# Fitting a helical minibinder to Mini-ribonuclease 3

This site on Mini-ribonuclease 3 from Eubacteriales poses a mixed chemical problem. Its helices expose aliphatic and aromatic side chains, while the neighbouring N-terminal loop mixes nonpolar residues with asparagines and open backbone. A binder has to cover oily surface and also make up for the hydrogen bonds to water that any buried polar group gives up.

The target sequence is: MLNNLQDEFILSETKAAQLPPLTLAYIGDCIFDLYVRTKHVLGCSKNAGKLHSMSIRLVNAKAQSEFAHRWLERFTEQEREIFMRGRNAKSPSAPKNMSVADYKYATAIEAVIGYLYLSGQAERVNEILGTMEFDL

The starting design, a minibinder of 72 residues, is: SMTIAEIRARIAELKRRLRRLVPQFQRAVGRVEEAGESSDDAKREIKGLIAAMYFTDLEIDFLAAELRRQLQ

Backbone model:
């Protein structure tokens, strides 16, 4: 995934890191969504109800928050800096039925993914997203 | 089914498509950063470009795997 974009796509790491954290998170949200949907299609072909249930579990803010907690000690210094900016970003209120902490952590890991994507660090994006577990 | 020559031609076409999409995406991101805001139109443009690049990349990977299979 993302293997053919690196040479054509790269912002410098410095320029990507200076983008607003909510812009980074928006890009990361798109990548998360596409990654999960693609993995479901390729990994499970037998049960439409199961695919739907798995999608709900994997793309919501609570699931992303839990995933972010597993990665907290594995981020590089730069990734952690981006993570903290995303978590602390001033944003619209969290959706009504969502923990503020879960929303902030989901935003934070999305910002890291967005940063890595924009700076052409596809191997790192694949490494991080590849550790998501799918109950197939 | 596609021949080896057809697969290679299609991969080359898709790589050209990625090269055309990348500057569009870079400009769309730049407009959001410059304005200090993102309108609904700007967000939709960015999302559409990410999806186009993502699926173009995925199709290249599928075709590369098929090419390897036929060259065995």
């Amino acid at each position: 995934m993302l293997n053919n974009l690196q040479d054509e796509f790269i912002l410098s790491e410095t320029k990507a890191a200076q983008l607003p954290p909510l812009t980074l998170a928006y890009i990361g949200d798109c990548i998360f969504d596409l990654y999960v949907r693609t993995k479901h299609v390729l990994g499970c072909s037998k049960n439409a109800g199961k695919l739907h249930s798995m999608s709900i579990r994997l793309v919501n803010a609570k699931a992303q928050s839990e995933f972010a907690h597993r990665w907290l000690e594995r981020f590089t210094e730069q990734e952690r800096e981006i993570f903290m900016r995303g978590r602390n970003a001033k944003s619209p209120s969290a959706p009504k039925n969502m923990s503020v902490a879960d929303y902030k952590y989901a935003t934070a890991i999305e910002a890291v993914i967005g940063y890595l994507y924009l700076s052409g660090q596809a191997e790192r994006v694949n490494e991080i997203l590849g550790t998501m577990e799918f109950d197939l | 089914s596609m021949t080896i020559a057809e697969i290679r031609a299609r991969i080359a076409e898709l790589k050209r498509r990625l090269r055309r999409l990348v500057p569009q995406f870079q400009r769309a991101v730049g407009r959001v950063e410059e304005a200090g805001e993102s309108s609904d139109d700007a967000k939709r443009e960015i999302k559409g470009l990410i999806a186009a690049m993502y699926f173009t990349d995925l199709e290249i990977d599928f075709l590369a795997a098929e090419l390897r299979r036929q060259l065995q």

All structures here are computer models, and every effect on binding is predicted from them, not measured. Each mutant is made from and compared with the template, meaning the best design so far. Substitutions are always in the binder.

## 1. Positions 18 and 50

The mutant has L to W at position 18 and I to W at position 50. The binder's L18, in helix 1, rests on target N4 and L5, and its I50, in helix 2, on target I27 and C30. Is predicted binding better or worse than the template's?

Much worse, and the model finds no reliable placement for the mutant. One or both indole rings may be too bulky for spaces that hold aliphatic side chains.

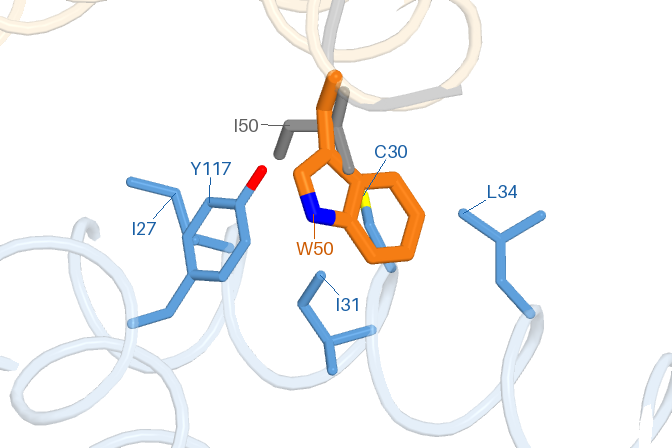
I to W at position 50 is laid onto the template's pose, with the old side chain gray, the new one orange and target I27, C30, I31, L34 and Y117 blue. Here and below, any dashes link polar atoms that lie close in one sampled model; a bond that most other predictions lack is treated as absent in the text.

## 2. Positions 19 and 61

Here R to Y at position 19 accompanies D to E at position 61. Binder R19, in helix 1, has no steady target contact, while D61, in helix 2, hydrogen bonds to target N3 and N4. Is this mutant predicted to be the better binder?

No, it is predicted to be far worse, and its docking is uncertain. Glutamate keeps the charge but adds a methylene, which could push the carboxylate out of register, though the new tyrosine may also matter.

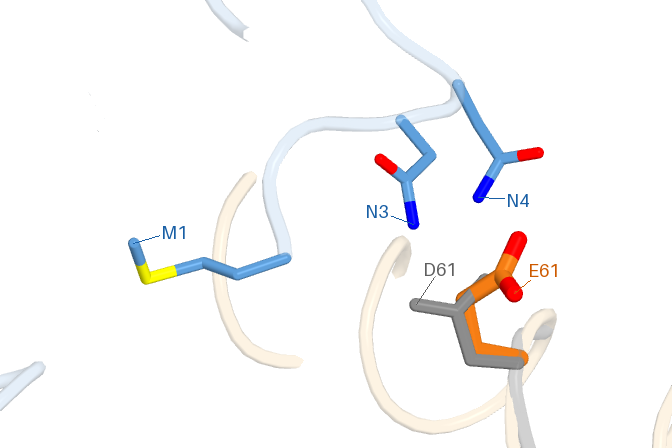
D to E at position 61 is laid onto the template's pose beside target M1, N3 and N4.

## 3. Positions 19 and 25

Helix 1 receives R to H at position 19 and F to W at position 25. R19 has no lasting partner on the target, whereas F25 lies against target Y117 and L118. Would the pair be expected to mature affinity?

No, predicted affinity erodes sharply, and no dependable complex emerges. The larger ring may fit this patch poorly, but its effect cannot be separated from that of the histidine.

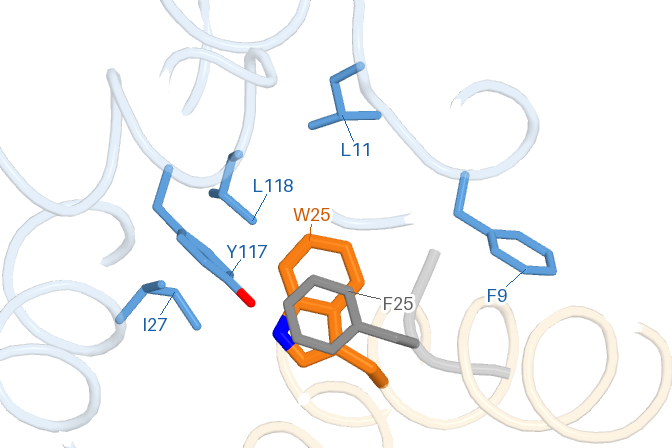
F to W at position 25 is shown with target F9, L11, I27, Y117 and L118.

## 4. Positions 54 and 55

Helix 2 takes Y to I at position 54 and F to V at position 55. Y54 touches target M1, L34 and T38, and hydrogen bonds to T38 and the L34 backbone. Binder F55 also touches target L34. Is the mutant expected to keep, gain or lose binding?

It is expected to lose a great deal, and it has no settled position on the target. These smaller, beta-branched residues probably lack the reach of the rings, and isoleucine cannot replace the hydroxyl's hydrogen bonds.

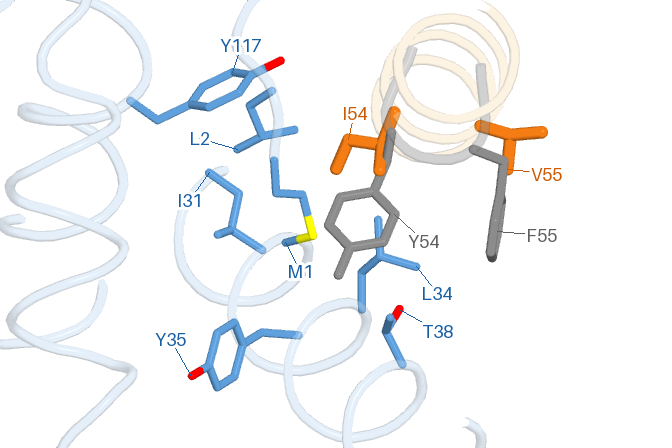
Y to I at position 54 and F to V at position 55 appear with target residues including M1, L34 and T38.

## 5. Positions 44 and 60

The substitutions are R to T at position 44 and I to T at position 60, both in helix 2. R44 only grazes target Y26, and I60 leans on target N4. Is complex formation favoured or disfavoured in the model?

It is strongly disfavoured, with no trustworthy arrangement of the chains. Threonine is a relatively poor helix former, so two of them may weaken helix 2 while also offering less packing surface.

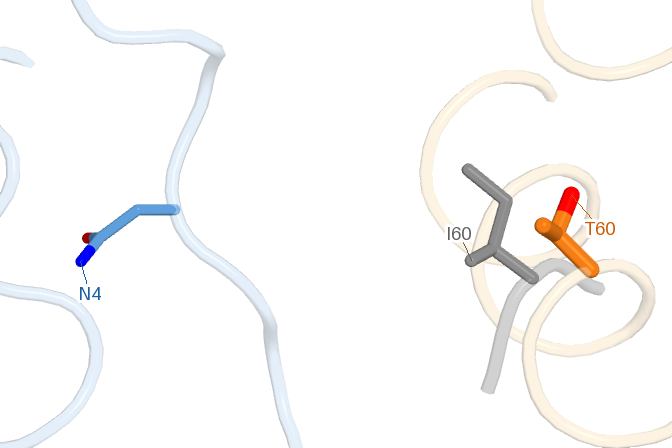
I to T at position 60 is shown beside target N4.

## 6. Position 32

The only substitution is V to Q at position 32, a helix 1 residue with no consistent target contact. Does it compromise predicted binding?

Yes, severely, and the model cannot place the binder with confidence. The contacts do not explain this result.

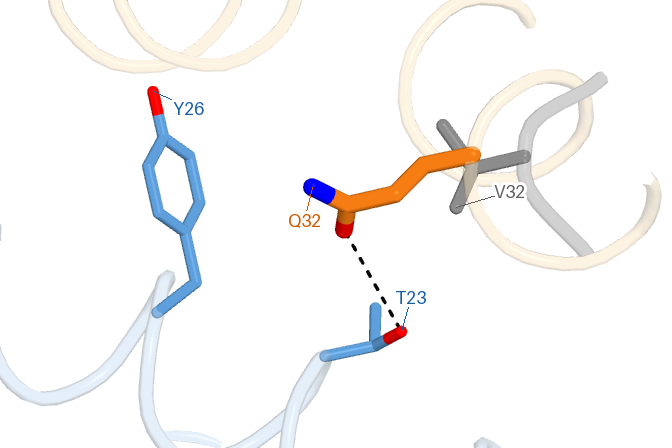
V to Q at position 32 is shown with target T23 and Y26.

## 7. Position 47

This mutant has K to F at position 47, where the helix 2 lysine lies against target C30. Does that leave modelled binding better or worse?

Far worse, and the binding geometry is unresolved. Lysine can pack with its methylenes while keeping its charged tip in water, and that flexibility may suit this spot better than a rigid ring.

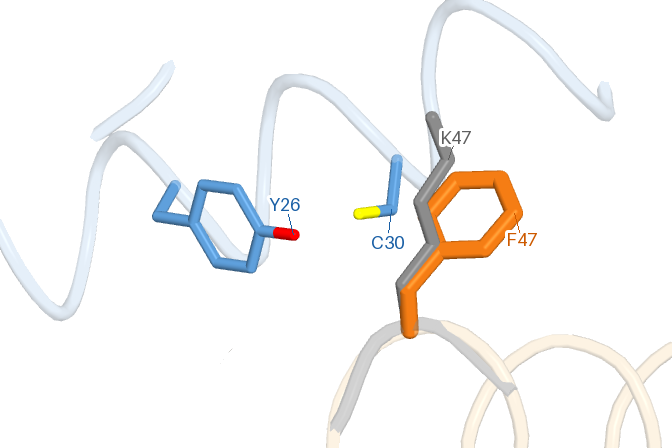
K to F at position 47 is laid onto the template's pose near target Y26 and C30.

## 8. Positions 54 and 61

Y to S at position 54 comes with D to L at position 61. The tyrosine contacts target M1, L34 and T38, and the aspartate hydrogen bonds to target N3 and N4. Is the mutant predicted to outdo the template?

No, it falls far behind and yields no credible complex. Serine probably leaves a gap where the ring sits, and leucine's side chain cannot hydrogen bond. Either loss could be responsible.

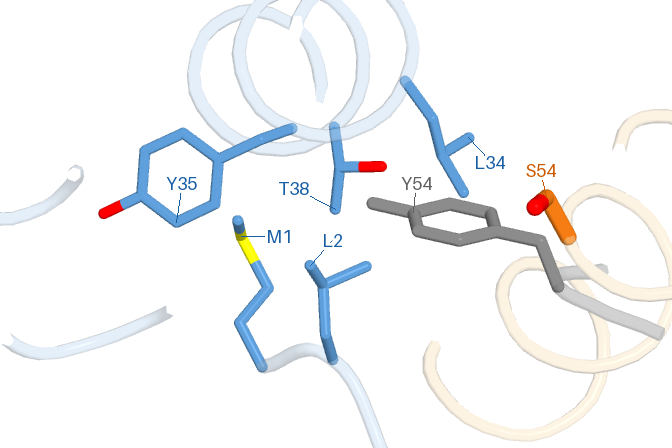
Y to S at position 54 is shown with target M1, L2, L34, Y35 and T38.

## 9. Positions 15 and 57

The mutant combines K to S at position 15 with D to L at position 57. K15, in helix 1, just brushes target N4. D57, in helix 2, hydrogen bonds to the backbone of target L2, N3 and N4 and to the N4 side chain, and nestles against L2 and N4. Would this count as affinity maturation in the model?

No, computed affinity drops steeply, and the docking is unreliable. A carboxylate can gather several backbone NH groups of a loop, which leucine cannot do. That is the likelier cause, although it is not tested alone.

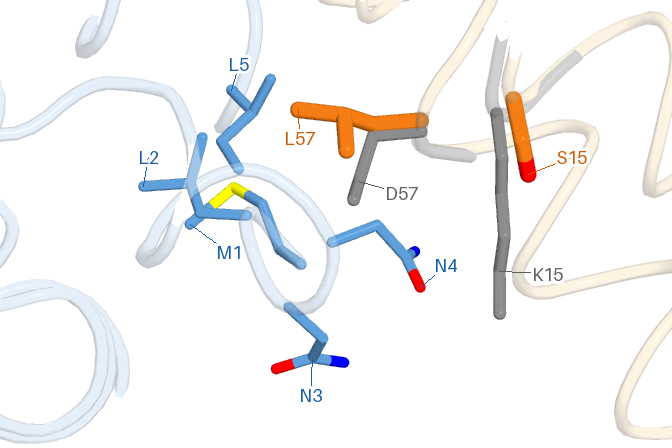
D to L at position 57 and K to S at position 15 are laid onto the template's pose by target M1 through L5.

## 10. Position 22

V to A at position 22 shortens a helix 1 side chain that touches target E8 and F9. Should we expect binding to be kept, gained or lost?

A large loss is predicted, with no well-defined bound position. Only two methyl groups are removed, which suggests that close nonpolar packing against this part of the loop matters.

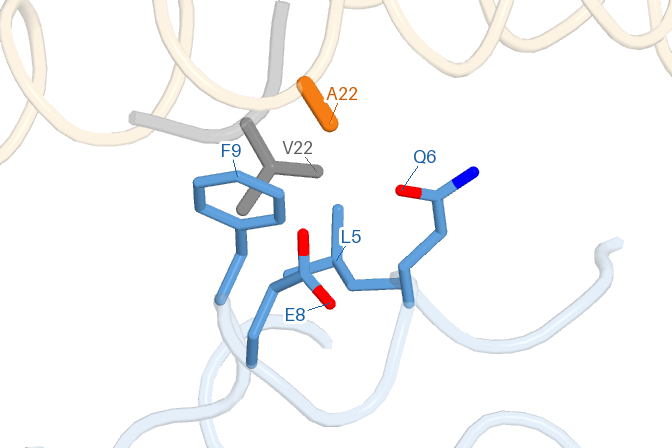
V to A at position 22 is shown with target L5, Q6, E8 and F9.

## 11. Positions 18 and 57

L to Y at position 18 is paired with D to T at position 57. The leucine sits on target N4 and L5, and the aspartate hydrogen bonds along target L2 to N4. Does the model favour or disfavour this complex relative to the template's?

It disfavours it heavily and offers no firm placement, so the starting design remains the template. Neutral threonine probably cannot reproduce the carboxylate's network, and tyrosine may crowd the same loop.

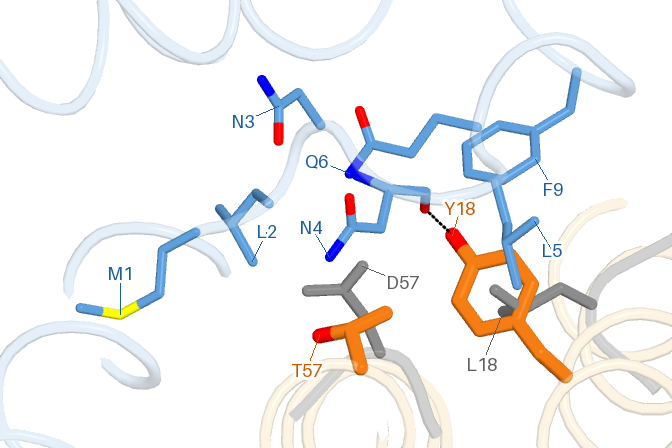
D to T at position 57 and L to Y at position 18 appear with target M1 through Q6 and F9.

## 12. Position 54

The single substitution is Y to W at position 54. The tyrosine lies against target M1, L34 and T38, with hydrogen bonds to T38 and the L34 backbone. Is predicted binding compromised?

No, it is predicted to be much stronger, and this mutant becomes the template. W54 touches target M1, L2, I31, L34 and Y35 and still hydrogen bonds to T38, although the bond to the L34 backbone is gone. The indole appears to fill this nonpolar pocket more fully while still supplying a donor. That also fits the poor showing of the mutants with isoleucine or serine here.

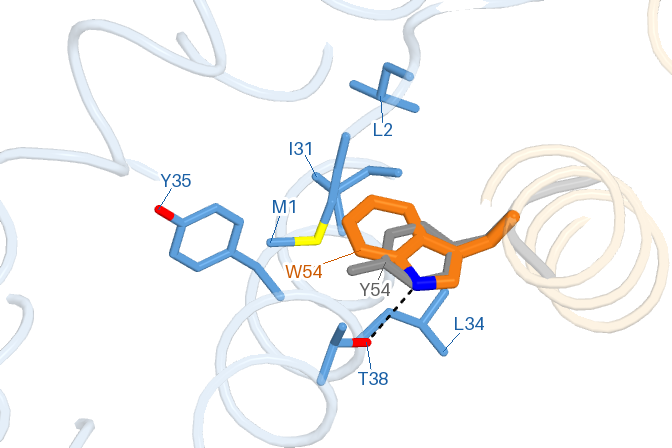
Y to W at position 54 is shown among target M1, L2, I31, L34, Y35 and T38.

## 13. Positions 33 and 57

The template, now carrying W54, receives E to V at position 33 and D to A at position 57. E33, in helix 1, rests on target L19, and D57 hydrogen bonds to target L2, N3 and N4. Is computed binding better or worse?

Much worse, with no convincing bound structure. Alanine removes the carboxylate that holds the loop, a plausible cause, though valine may contribute.

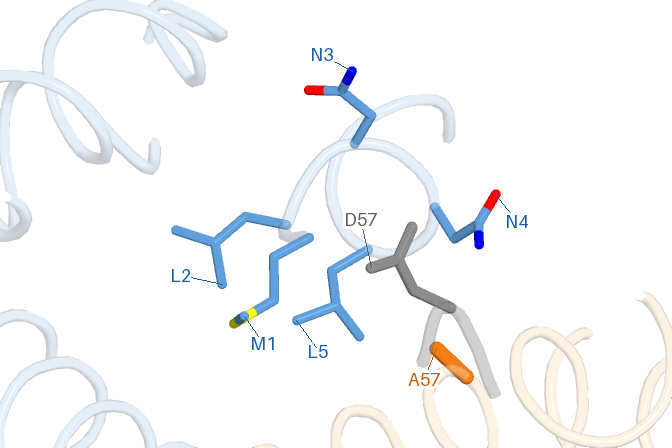
D to A at position 57 is shown with target M1 through L5.

## 14. Positions 57 and 62

Helix 2 gets D to L at position 57 and F to Y at position 62. In the template, D57 bonds to target L2 through N4, and F62 touches target L42. Is this predicted to be the stronger binder?

No, it is predicted to be far weaker, and its placement is doubtful. Leucine at position 57 fares badly with two different companion substitutions, which points to the lost aspartate more than the added hydroxyl.

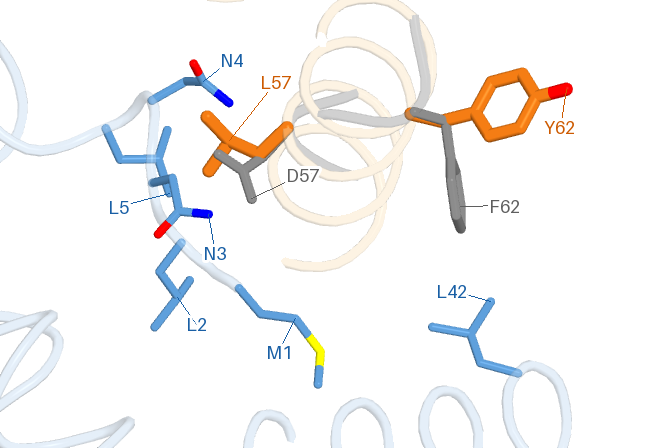
D to L at position 57 and F to Y at position 62 are laid onto the template's pose with target M1 through L5 and L42.

## 15. Positions 33 and 50

E to R at position 33 joins I to T at position 50. The glutamate touches target L19, and the isoleucine now contacts target I27, C30 and Y117. Is affinity expected to mature?

No, it is expected to erode greatly, and the model settles on no clear complex. Threonine may be too small and polar for this hydrophobic patch, but the charge reversal at position 33 could also count.

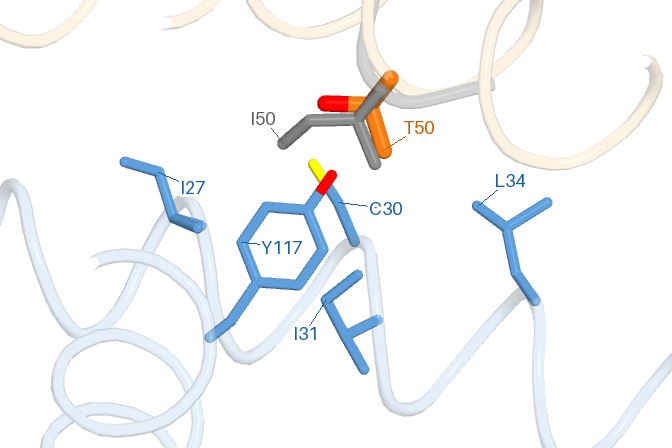
I to T at position 50 is laid onto the template's pose among target I27, C30, I31, L34 and Y117.

## 16. Positions 25 and 38

The mutant carries F to L at position 25 and S to L at position 38. F25 lies on target Y117 and L118, while S38, in the binder's loop, has no steady contact. Is it likely to keep, gain or lose binding?

It is predicted to gain binding, and both substitutions enter the template. Binder L25 touches target I10 and Y117, and L38 reaches target T23 and Y26. Binder V29 also picks up target I10 and L11, and binder M53 meets target L5. The loop leucine probably extends the nonpolar interface, while the smaller residue at position 25 may let helix 1 settle differently. Neither can be credited alone.

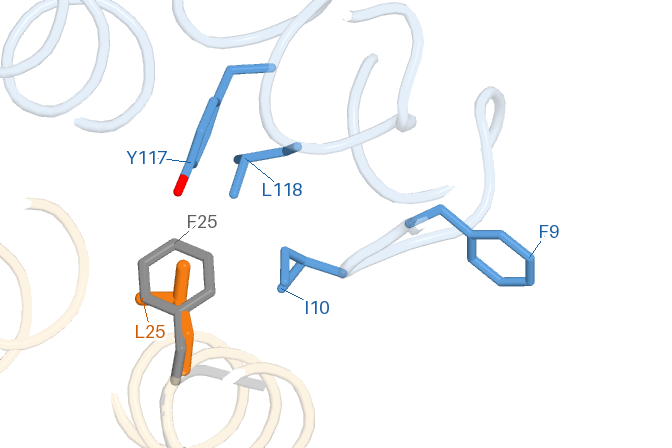
F to L at position 25 is shown with target F9, I10, Y117 and L118.

## 17. Positions 29 and 47

V to Y at position 29 comes with K to Y at position 47. The valine, in helix 1, touches target I10 and L11, and the lysine touches target C30. Is complex formation predicted to be favoured or disfavoured?

Strongly disfavoured, so the template stays. Y29 contacts target I27 and L118 instead, and Y47 touches target C30 and L34 and hydrogen bonds to target D33. Binder A51 and D57 gain packing against target L34 and N4, respectively. However, binder L25 loses target Y117, E33 loses target L19, and I50 loses target C30. The rings seem to make their contacts at the expense of the existing fit.

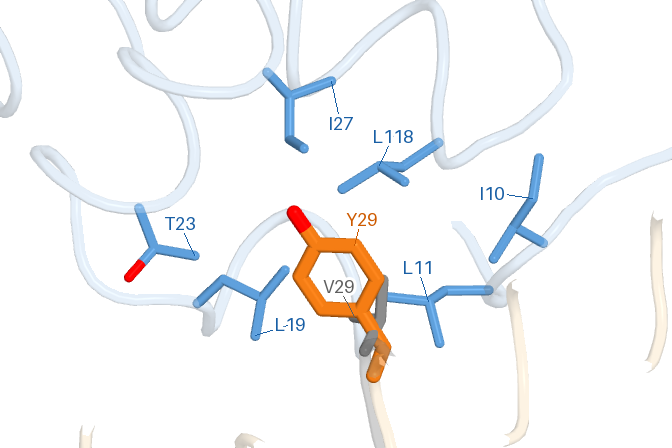
V to Y at position 29 is shown with target I10, L11, L19, T23, I27 and L118.

## What the predictions favour

The best design overall is mutant 16, predicted to bind far better than the start. It carries F to L at position 25, S to L at position 38 and Y to W at position 54.

Its sequence is: SMTIAEIRARIAELKRRLRRLVPQLQRAVGRVEEAGELSDDAKREIKGLIAAMWFTDLEIDFLAAELRRQLQ

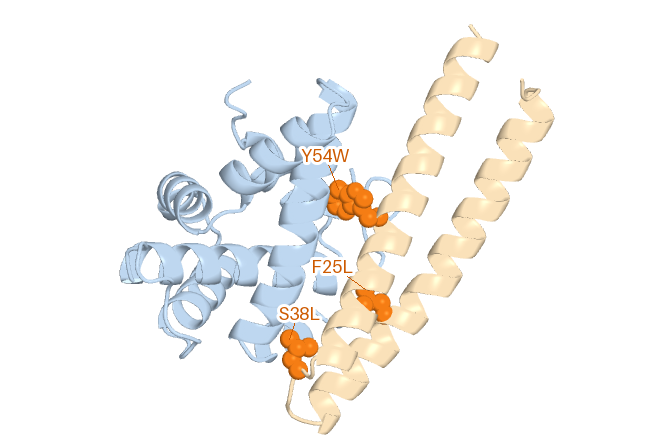
The final complex is shown with the target pale blue, the binder pale orange and the side chains that differ from the start as orange spheres.

Against the target's helices, the predictions favour nonpolar side chains of well-matched size. The clearest case is tryptophan at binder position 54, which covers target I31, L34 and Y35 and hydrogen bonds to T38. Isoleucine at position 50 and leucines at positions 25 and 38 extend that surface, although the evidence for them comes from paired substitutions.

Against the target's N-terminal loop, the predictions favour aspartates at binder positions 57 and 61 for hydrogen bonding, with aliphatic packing from binder L18, V22 and I60. Every mutant that replaces either aspartate fares far worse, always alongside another substitution.

The models argue against shrinking position 22 to alanine, placing a ring at position 47 and, for unclear reasons, putting glutamine at position 32. Paired substitutions also caution against aromatics at positions 18, 29 and 50 and smaller residues at position 54. Added bulk seems to help only where the target has room for it.